Q: The target is a PAS domain-containing protein from Azospirillum brasilense: MQAALRDLLSGHIENHPTFLGVKAMVRATDQLSALYTPGLTVHALTRPLERMFVTHQLEVLGSSMLPKLSGRNGEMAEQYSLPMLEGKSDVLSFSYTDRGVADPSLIVRQQMTVIPLDGLRVLATVGLPLGMSTDSSMPEPDLRLTTADDVRS

The starting design is an 89-residue minibinder: DERLREANRIALFLKFMISSRSTGSLSLDEKRDILDFILRVLKAFPEEFKDYLDEELLDFLKELAKNGDESSEELYDELLEAFRRIRRR

Structure prediction before any mutation:
Amino acid sequence: MQAALRDLLSGHIENHPTFLGVKAMVRATDQLSALYTPGLTVHALTRPLERMFVTHQLEVLGSSMLPKLSGRNGEMAEQYSLPMLEGKSDVLSFSYTDRGVADPSLIVRQQMTVIPLDGLRVLATVGLPLGMSTDSSMPEPDLRLTTADDVRS
Amino acid sequence: DERLREANRIALFLKFMISSRSTGSLSLDEKRDILDFILRVLKAFPEEFKDYLDEELLDFLKELAKNGDESSEELYDELLEAFRRIRRR
Repeated sequence: MQAALRDLLSGHIENHPTFLGVKAMVRATDQLSALYTPGLTVHALTRPLERMFVTHQLEVLGSSMLPKLSGRNGEMAEQYSLPMLEGKSDVLSFSYTDRGVADPSLIVRQQMTVIPLDGLRVLATVGLPLGMSTDSSMPEPDLRLTTADDVRS
Repeated sequence: DERLREANRIALFLKFMISSRSTGSLSLDEKRDILDFILRVLKAFPEEFKDYLDEELLDFLKELAKNGDESSEELYDELLEAFRRIRRR
């Protein structure tokens, strides 16, 4: 039932002026960026992020990204992205090292922000590449969770 | 309190997006949609966004409106008026 409602809302929301603006902003970054609705349904995926996930937005637009994520990326989606879409938090900011398909490993600073839209939670993610790591002994950066109150410039 | 937190989330999102932008691949409709979105935000949170109105944001808006259609130019003019109104305080 919730999946069917989510599909209906997603189809309806594609014409919502605020959603269109947020989607266009995500596409304007040319960074590791995406836009999701509940269930991690993909509405935008930038080309840098397509390369990181080894996919193409035509394969995933309108569908959940979850089946395409494995290992650490899948765990991060379960631990952070899905709970954010479900209301557990509205902002997360952290750094991580991606050891996926990209080689050498990419160090990324990630910003994840929920934008509420007529009762629907929309998740915008932006990853800024900070550099590369070739040191295989280097630990992954610790995640530092930030609440909306902790996010100040 | 909840208003300020929401405004801060949107402001952080905008700051992140603007600092890393590439608008060359956007259609005219997409550029207009961004202008409309930012105008909606400024109308909803005028006092809360006072400290986030800077030249970087203004330059981004100018870039979006450049070579735009009449609708984009009208939105840009509305955005400039919103900026002036907020700054006047």

How does it sit?

A: All structures and outcomes here are computed, not measured. The binder's first helix lays F13, F16 and M17 across a largely hydrophobic target surface, including helix residues V22 and M25 and strand residues I115 and V126. Binder R9 forms a salt bridge with target D90. The second helix follows the target's helix from T18 to R27, and the third reaches target M25 through F60.

Q: Binder E6 grazes target P116, and loop residue S25 grazes target R27. Do E6→R and S25→A together make the binder stick better?

A: No, predicted binding is far worse, with no reliable pose. Such light contacts do not explain the loss.

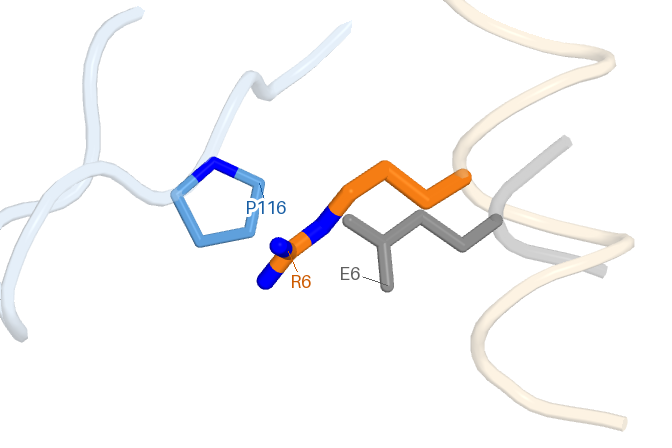
E6→R near target P116, with the old side chain gray, the new one orange and target residues blue. Dashes in these pictures mark polar contacts in a single prediction; a bond that most other predictions lack is treated as absent in the text.

Q: L14, in the first helix, rests on target M25, and R40, in the second, on target P17. Does L14→R with R40→F raise, lower or preserve binding?

A: It sharply lowers predicted binding, and the complex cannot be placed with confidence. A charge beside the greasy methionine may be costly, but either mutation could be responsible.

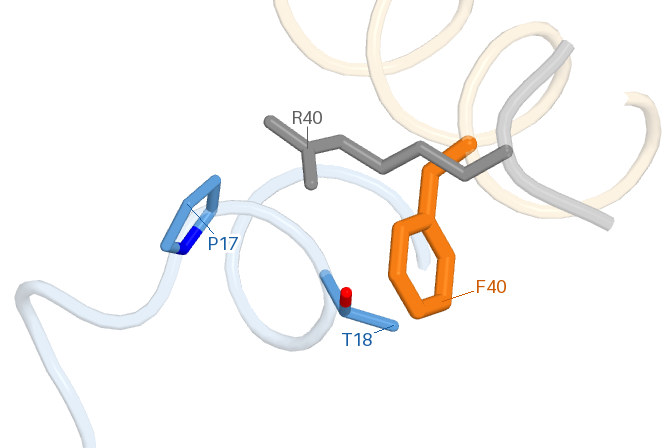
R40→F near target P17 and T18.

Q: N8, in the first helix, brushes target R152, while R40 meets target P17. With N8→F and R40→Y, would binding remain the same?

A: No, it is predicted to increase, and this becomes the running best. F8 lies against target R152, and Y40 against target H16 and P17, although binder S22 loses its backbone hydrogen bond to target A28. The rings probably cover more surface at opposite edges of the interface; neither can be credited alone.

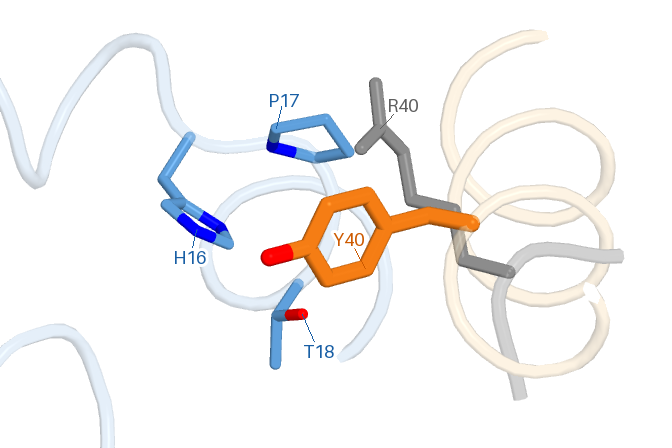
R40→Y near target H16, P17 and T18.

Q: Loop residue S22 now hydrogen-bonds to target T29, and L14 still touches target M25. How does predicted affinity change with L14→R and S22→D?

A: It falls steeply, leaving no dependable pose. Both variants containing L14→R fare badly, which casts suspicion on that charge without isolating it.

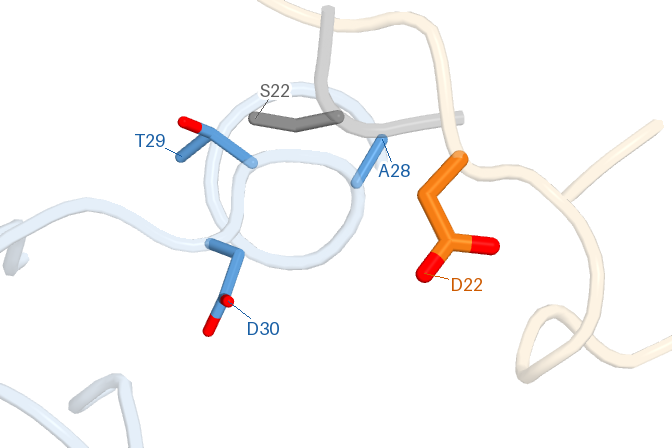
S22→D near target A28, T29 and D30.

Q: F8 contacts target R152, and D33, in the second helix, contacts target L20. Is F8→L with D33→L worth pursuing?

A: No, it is predicted to bind far worse, and its placement is uncertain. Leucine against leucine looks reasonable, so the earlier contacts offer no clear explanation.

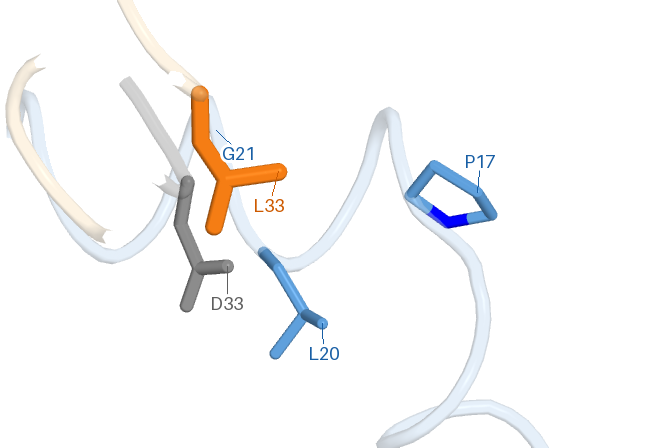
D33→L near target P17, L20 and G21.

Q: Along the first helix, F8 meets target R152, L12 meets target V91 and Q111, and F16 covers target Q111, V126 and L128. Are F8→K, L12→F and F16→Q worth it?

A: Probably not; binding is predicted to drop a long way. K8 has no lasting contact, and F12 and Q16 only skim target Q111. The helix seems to lose much of its grip on the target's strands.

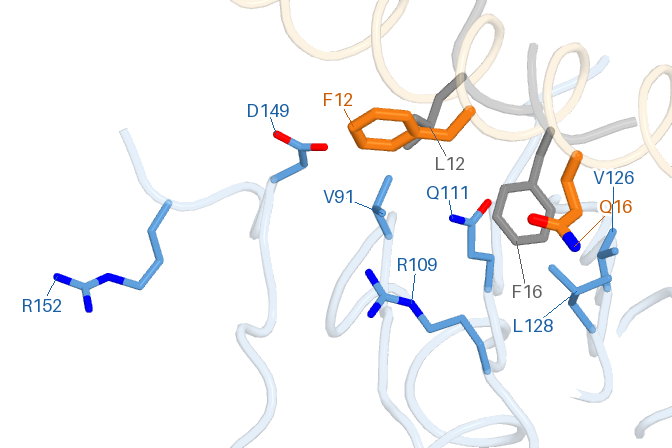
F16→Q and L12→F near target V91, Q111, V126 and L128.

Q: E6 touches target P116, M17 sits among target M25, T29 and V126, and D33 touches target L20. Do E6→D, M17→L and D33→E improve binding?

A: No, the prediction is much poorer, without a trustworthy pose. Each mutation is conservative, but branched leucine may not fit where flexible methionine does. Any of them could be at fault.

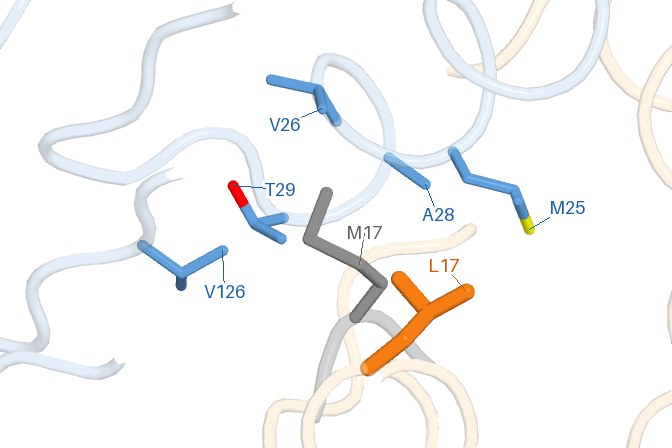
M17→L near target M25, T29 and V126.

Q: R9 pairs with target D90, hydrogen-bonds to the backbone of target V114, and touches target V91, T113 and P116. Does R9→K raise, lower or preserve binding?

A: It lowers predicted binding. Lysine keeps the salt bridge and the V91 contact but loses the rest. In this arrangement, arginine's reach and hydrogen bonding appear to matter beyond its charge.

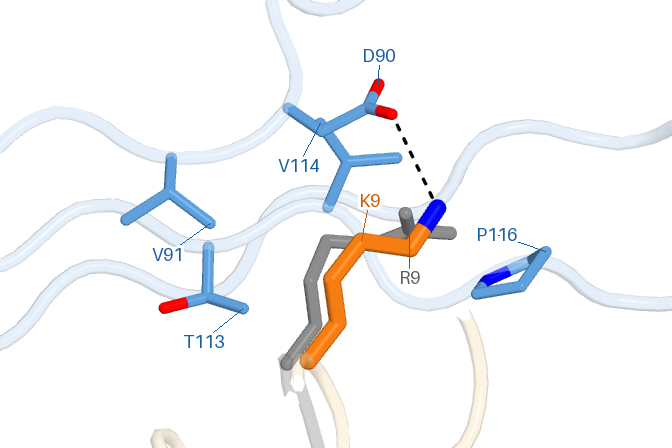
R9→K near target D90, V91, V114 and P116.

Q: L14 leans on target M25. If L14→M were the only difference from the running best, would binding remain the same?

A: No, it is predicted to decrease greatly. M14 still meets target M25, but binder F60 loses that contact while binder F37 gains it. Leucine's shape may organize the packing here, so hydrophobicity alone seems insufficient.

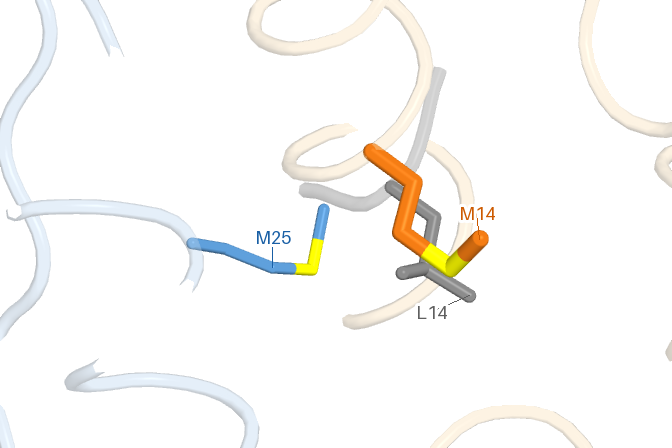
L14→M beside target M25.

Q: F60, in the third helix, also contacts target M25. What does F60→Y do to predicted affinity?

A: It rises, and Y60 joins the running best. Tyrosine keeps an aromatic ring against the methionine. Its hydroxyl makes no evident new bond to the target, so the contacts leave the gain unexplained.

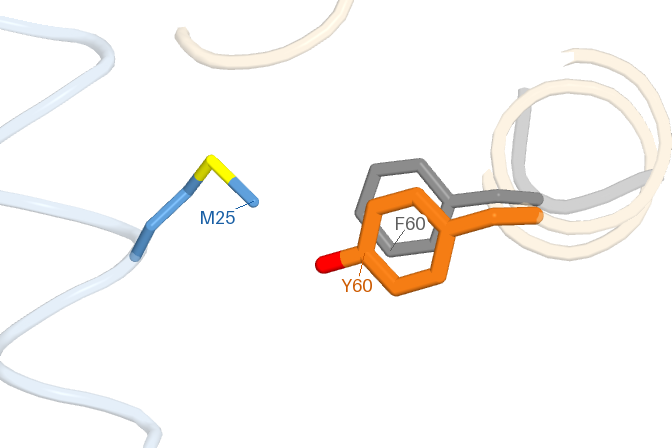
F60→Y beside target M25.

Q: L12 nestles against target V91 and Q111. Is L12→H worth pursuing?

A: No, it is predicted to bind much worse. H12 touches target V91 and V151 and hydrogen-bonds to target Q111 and T113, while binder R9 loses V91. Those bonds may not repay the cost of burying a polar ring shaped unlike leucine.

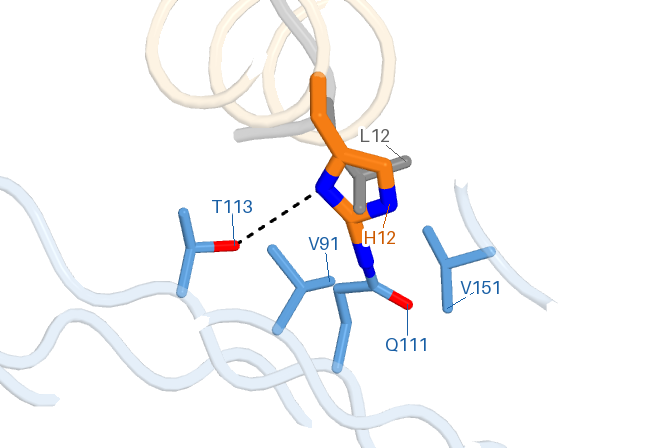
L12→H near target V91, Q111, T113 and V151.

Q: F16 spans target Q111, V126 and L128. What about F16→Q on its own?

A: Probably not worth it; binding is predicted to fall. Q16 hydrogen-bonds to target T113 and the Q111 backbone and keeps V126, but loses L128. Binder R9 also moves from target D90 to L92. Polar bonds seem a poor trade for covering this hydrophobic patch.

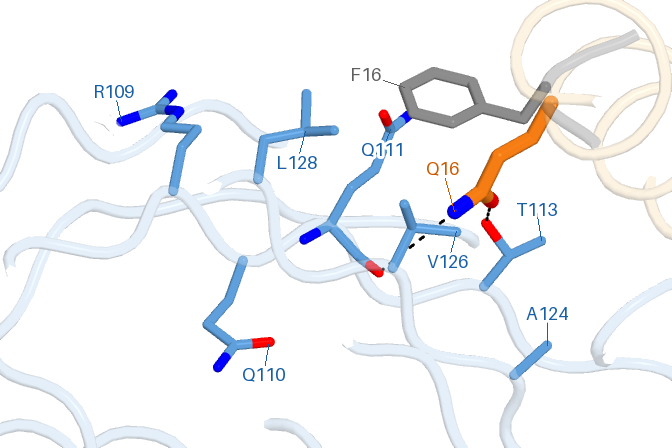
F16→Q near target Q111, T113, V126 and L128.

Q: R9 holds its salt bridge to target D90 and its hydrogen bond to the target V114 backbone. Does R9→F make the binder stick better?

A: No, predicted binding is far weaker. F9 settles against target L92, S93, T113, T146 and V151, while binder L12 loses target V91 and binder Y40 loses target H16. The ring cannot make arginine's polar bonds and may pull its neighbors out of place.

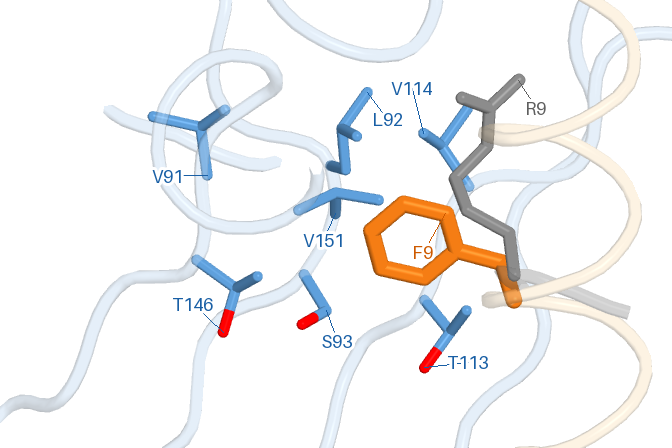
R9→F near target L92, S93, T113, T146 and V151.

Q: M17 contacts target M25, V26, T29 and V126, loop residue G24 shares a backbone hydrogen bond with target A28, and D33 meets target L20. Do M17→V, G24→F and D33→L raise, lower or preserve binding?

A: They lower predicted binding substantially. V17 no longer reaches target V26 or V126, F24 trades the backbone bond for contact with target D30, and L33 stays on target L20. Shorter reach and the loss of a flexible glycine are both plausible causes.

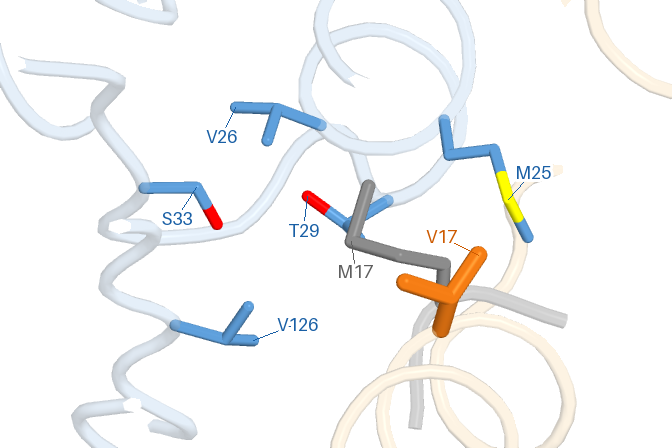
M17→V near target M25, V26, T29 and V126.

Q: M17 occupies that same pocket, E30 in the second helix touches target A24 and pairs with target R27, and Y60 rests on target M25. With M17→L, E30→F and Y60→V, would binding remain the same?

A: No, a large decrease is predicted, and no convincing pose emerges. The variant gives up a charge pair, a ring and methionine's reach at once, so the blame cannot be divided.

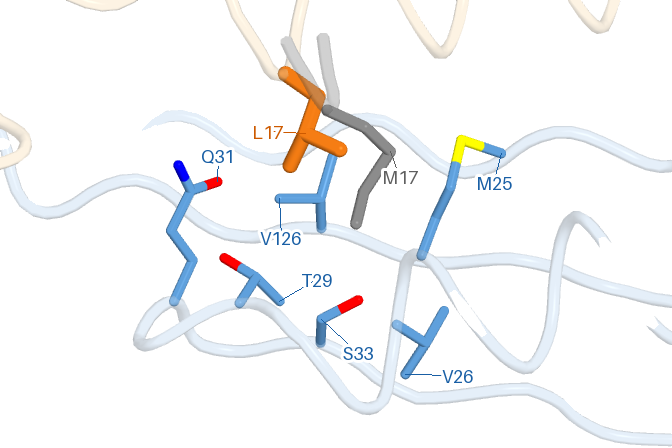
M17→L near target M25, V26, T29 and V126.

Q: F16 covers target Q111, V126 and L128, S20 has a backbone hydrogen bond with target Q31, and S22 now just brushes target A28 and D30. How does predicted affinity respond to F16→L, S20→Y and S22→N?

A: It rises, and all three enter the running best. L16 keeps target Q111 and V126. Y20, one helical turn along, lies against target T29, Q31, V126 and L128 and hydrogen-bonds to Q111. N22 forms a backbone bond with target A28, and binder R9 leaves target D90 for L92. The smaller leucine may make room for tyrosine while keeping the patch covered, though no mutation is isolated.

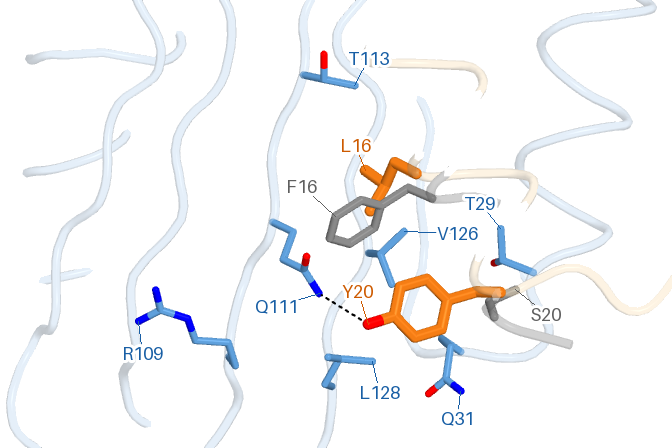
S20→Y and F16→L near target T29, Q31, Q111, V126 and L128.

Q: F8 now contacts target L92, T146 and V151, and F13 is surrounded by target V22, M25, V26, T113, I115 and A124. Is F8→S with F13→N worth pursuing?

A: No, it is predicted to bind far worse, with no well-defined pose. Leaving F13's hydrophobic pocket to a small polar residue is the likelier cause, though F8→S may contribute.

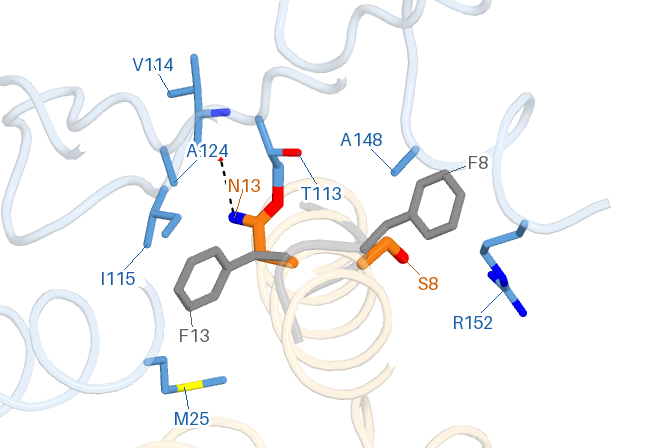
F13→N and F8→S near target M25, I115, A124 and A148.

Q: F8 has those same contacts, and R9 lies on target L92 and P116. Are F8→K and R9→E worth it?

A: Not for binding; little change is expected, so the running best stays. K8 hydrogen-bonds to the backbone of target A148 and V151. E9 touches target L92, V114 and P116 and forms a salt bridge with target R121. With the D90 pairing already gone, these new bonds may offset what is lost.

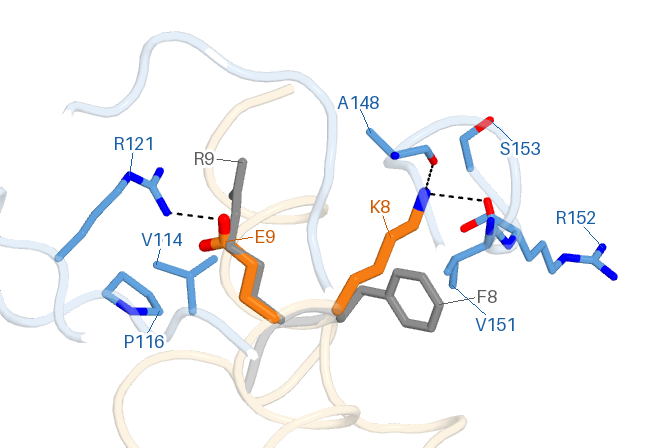
F8→K and R9→E near target P116, R121, A148 and V151.

Q: Which design is best overall?

A: The one carrying N8→F, F16→L, S20→Y, S22→N, R40→Y and F60→Y. It has a confidently modelled interface and is predicted to bind far better than the start: DERLREAFRIALFLKLMISYRNTGSLSLDEKRDILDFILYVLKAFPEEFKDYLDEELLDYLKELAKNGDESSEELYDELLEAFRRIRRR

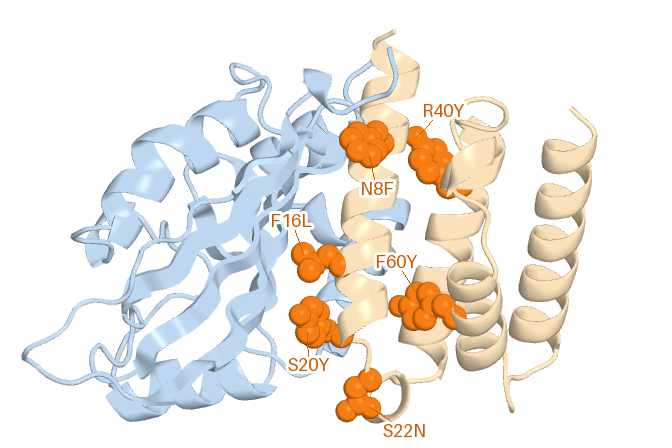
The final complex, with the target pale blue, the binder pale orange and side chains that differ from the start as orange spheres.

Q: What does this target want from a binder?

A: The predictions favor close hydrophobic packing around target M25 and the neighboring strands. Binder F13 and M17 fill the center, although their replacements appear only alongside other mutations. Leucine suits binder positions 12 and 14, and L16 with Y20 covers the patch around target V126 and L128. Y60 is preferred to phenylalanine beside target M25, and F8 and Y40 help as a pair at the edges. The best design also keeps binder I34 and F37 on the target's helix, E30 paired with target R27, and a loop backbone bond to target A28.

Binder position 9 depends on context: arginine beats lysine and phenylalanine while paired with target D90, but glutamate alongside K8 is tolerated once that pairing is gone. The predictions discourage polar replacements at binder positions 12 and 16, even when they add hydrogen bonds, and reshaping the side chains at 14 and probably 17.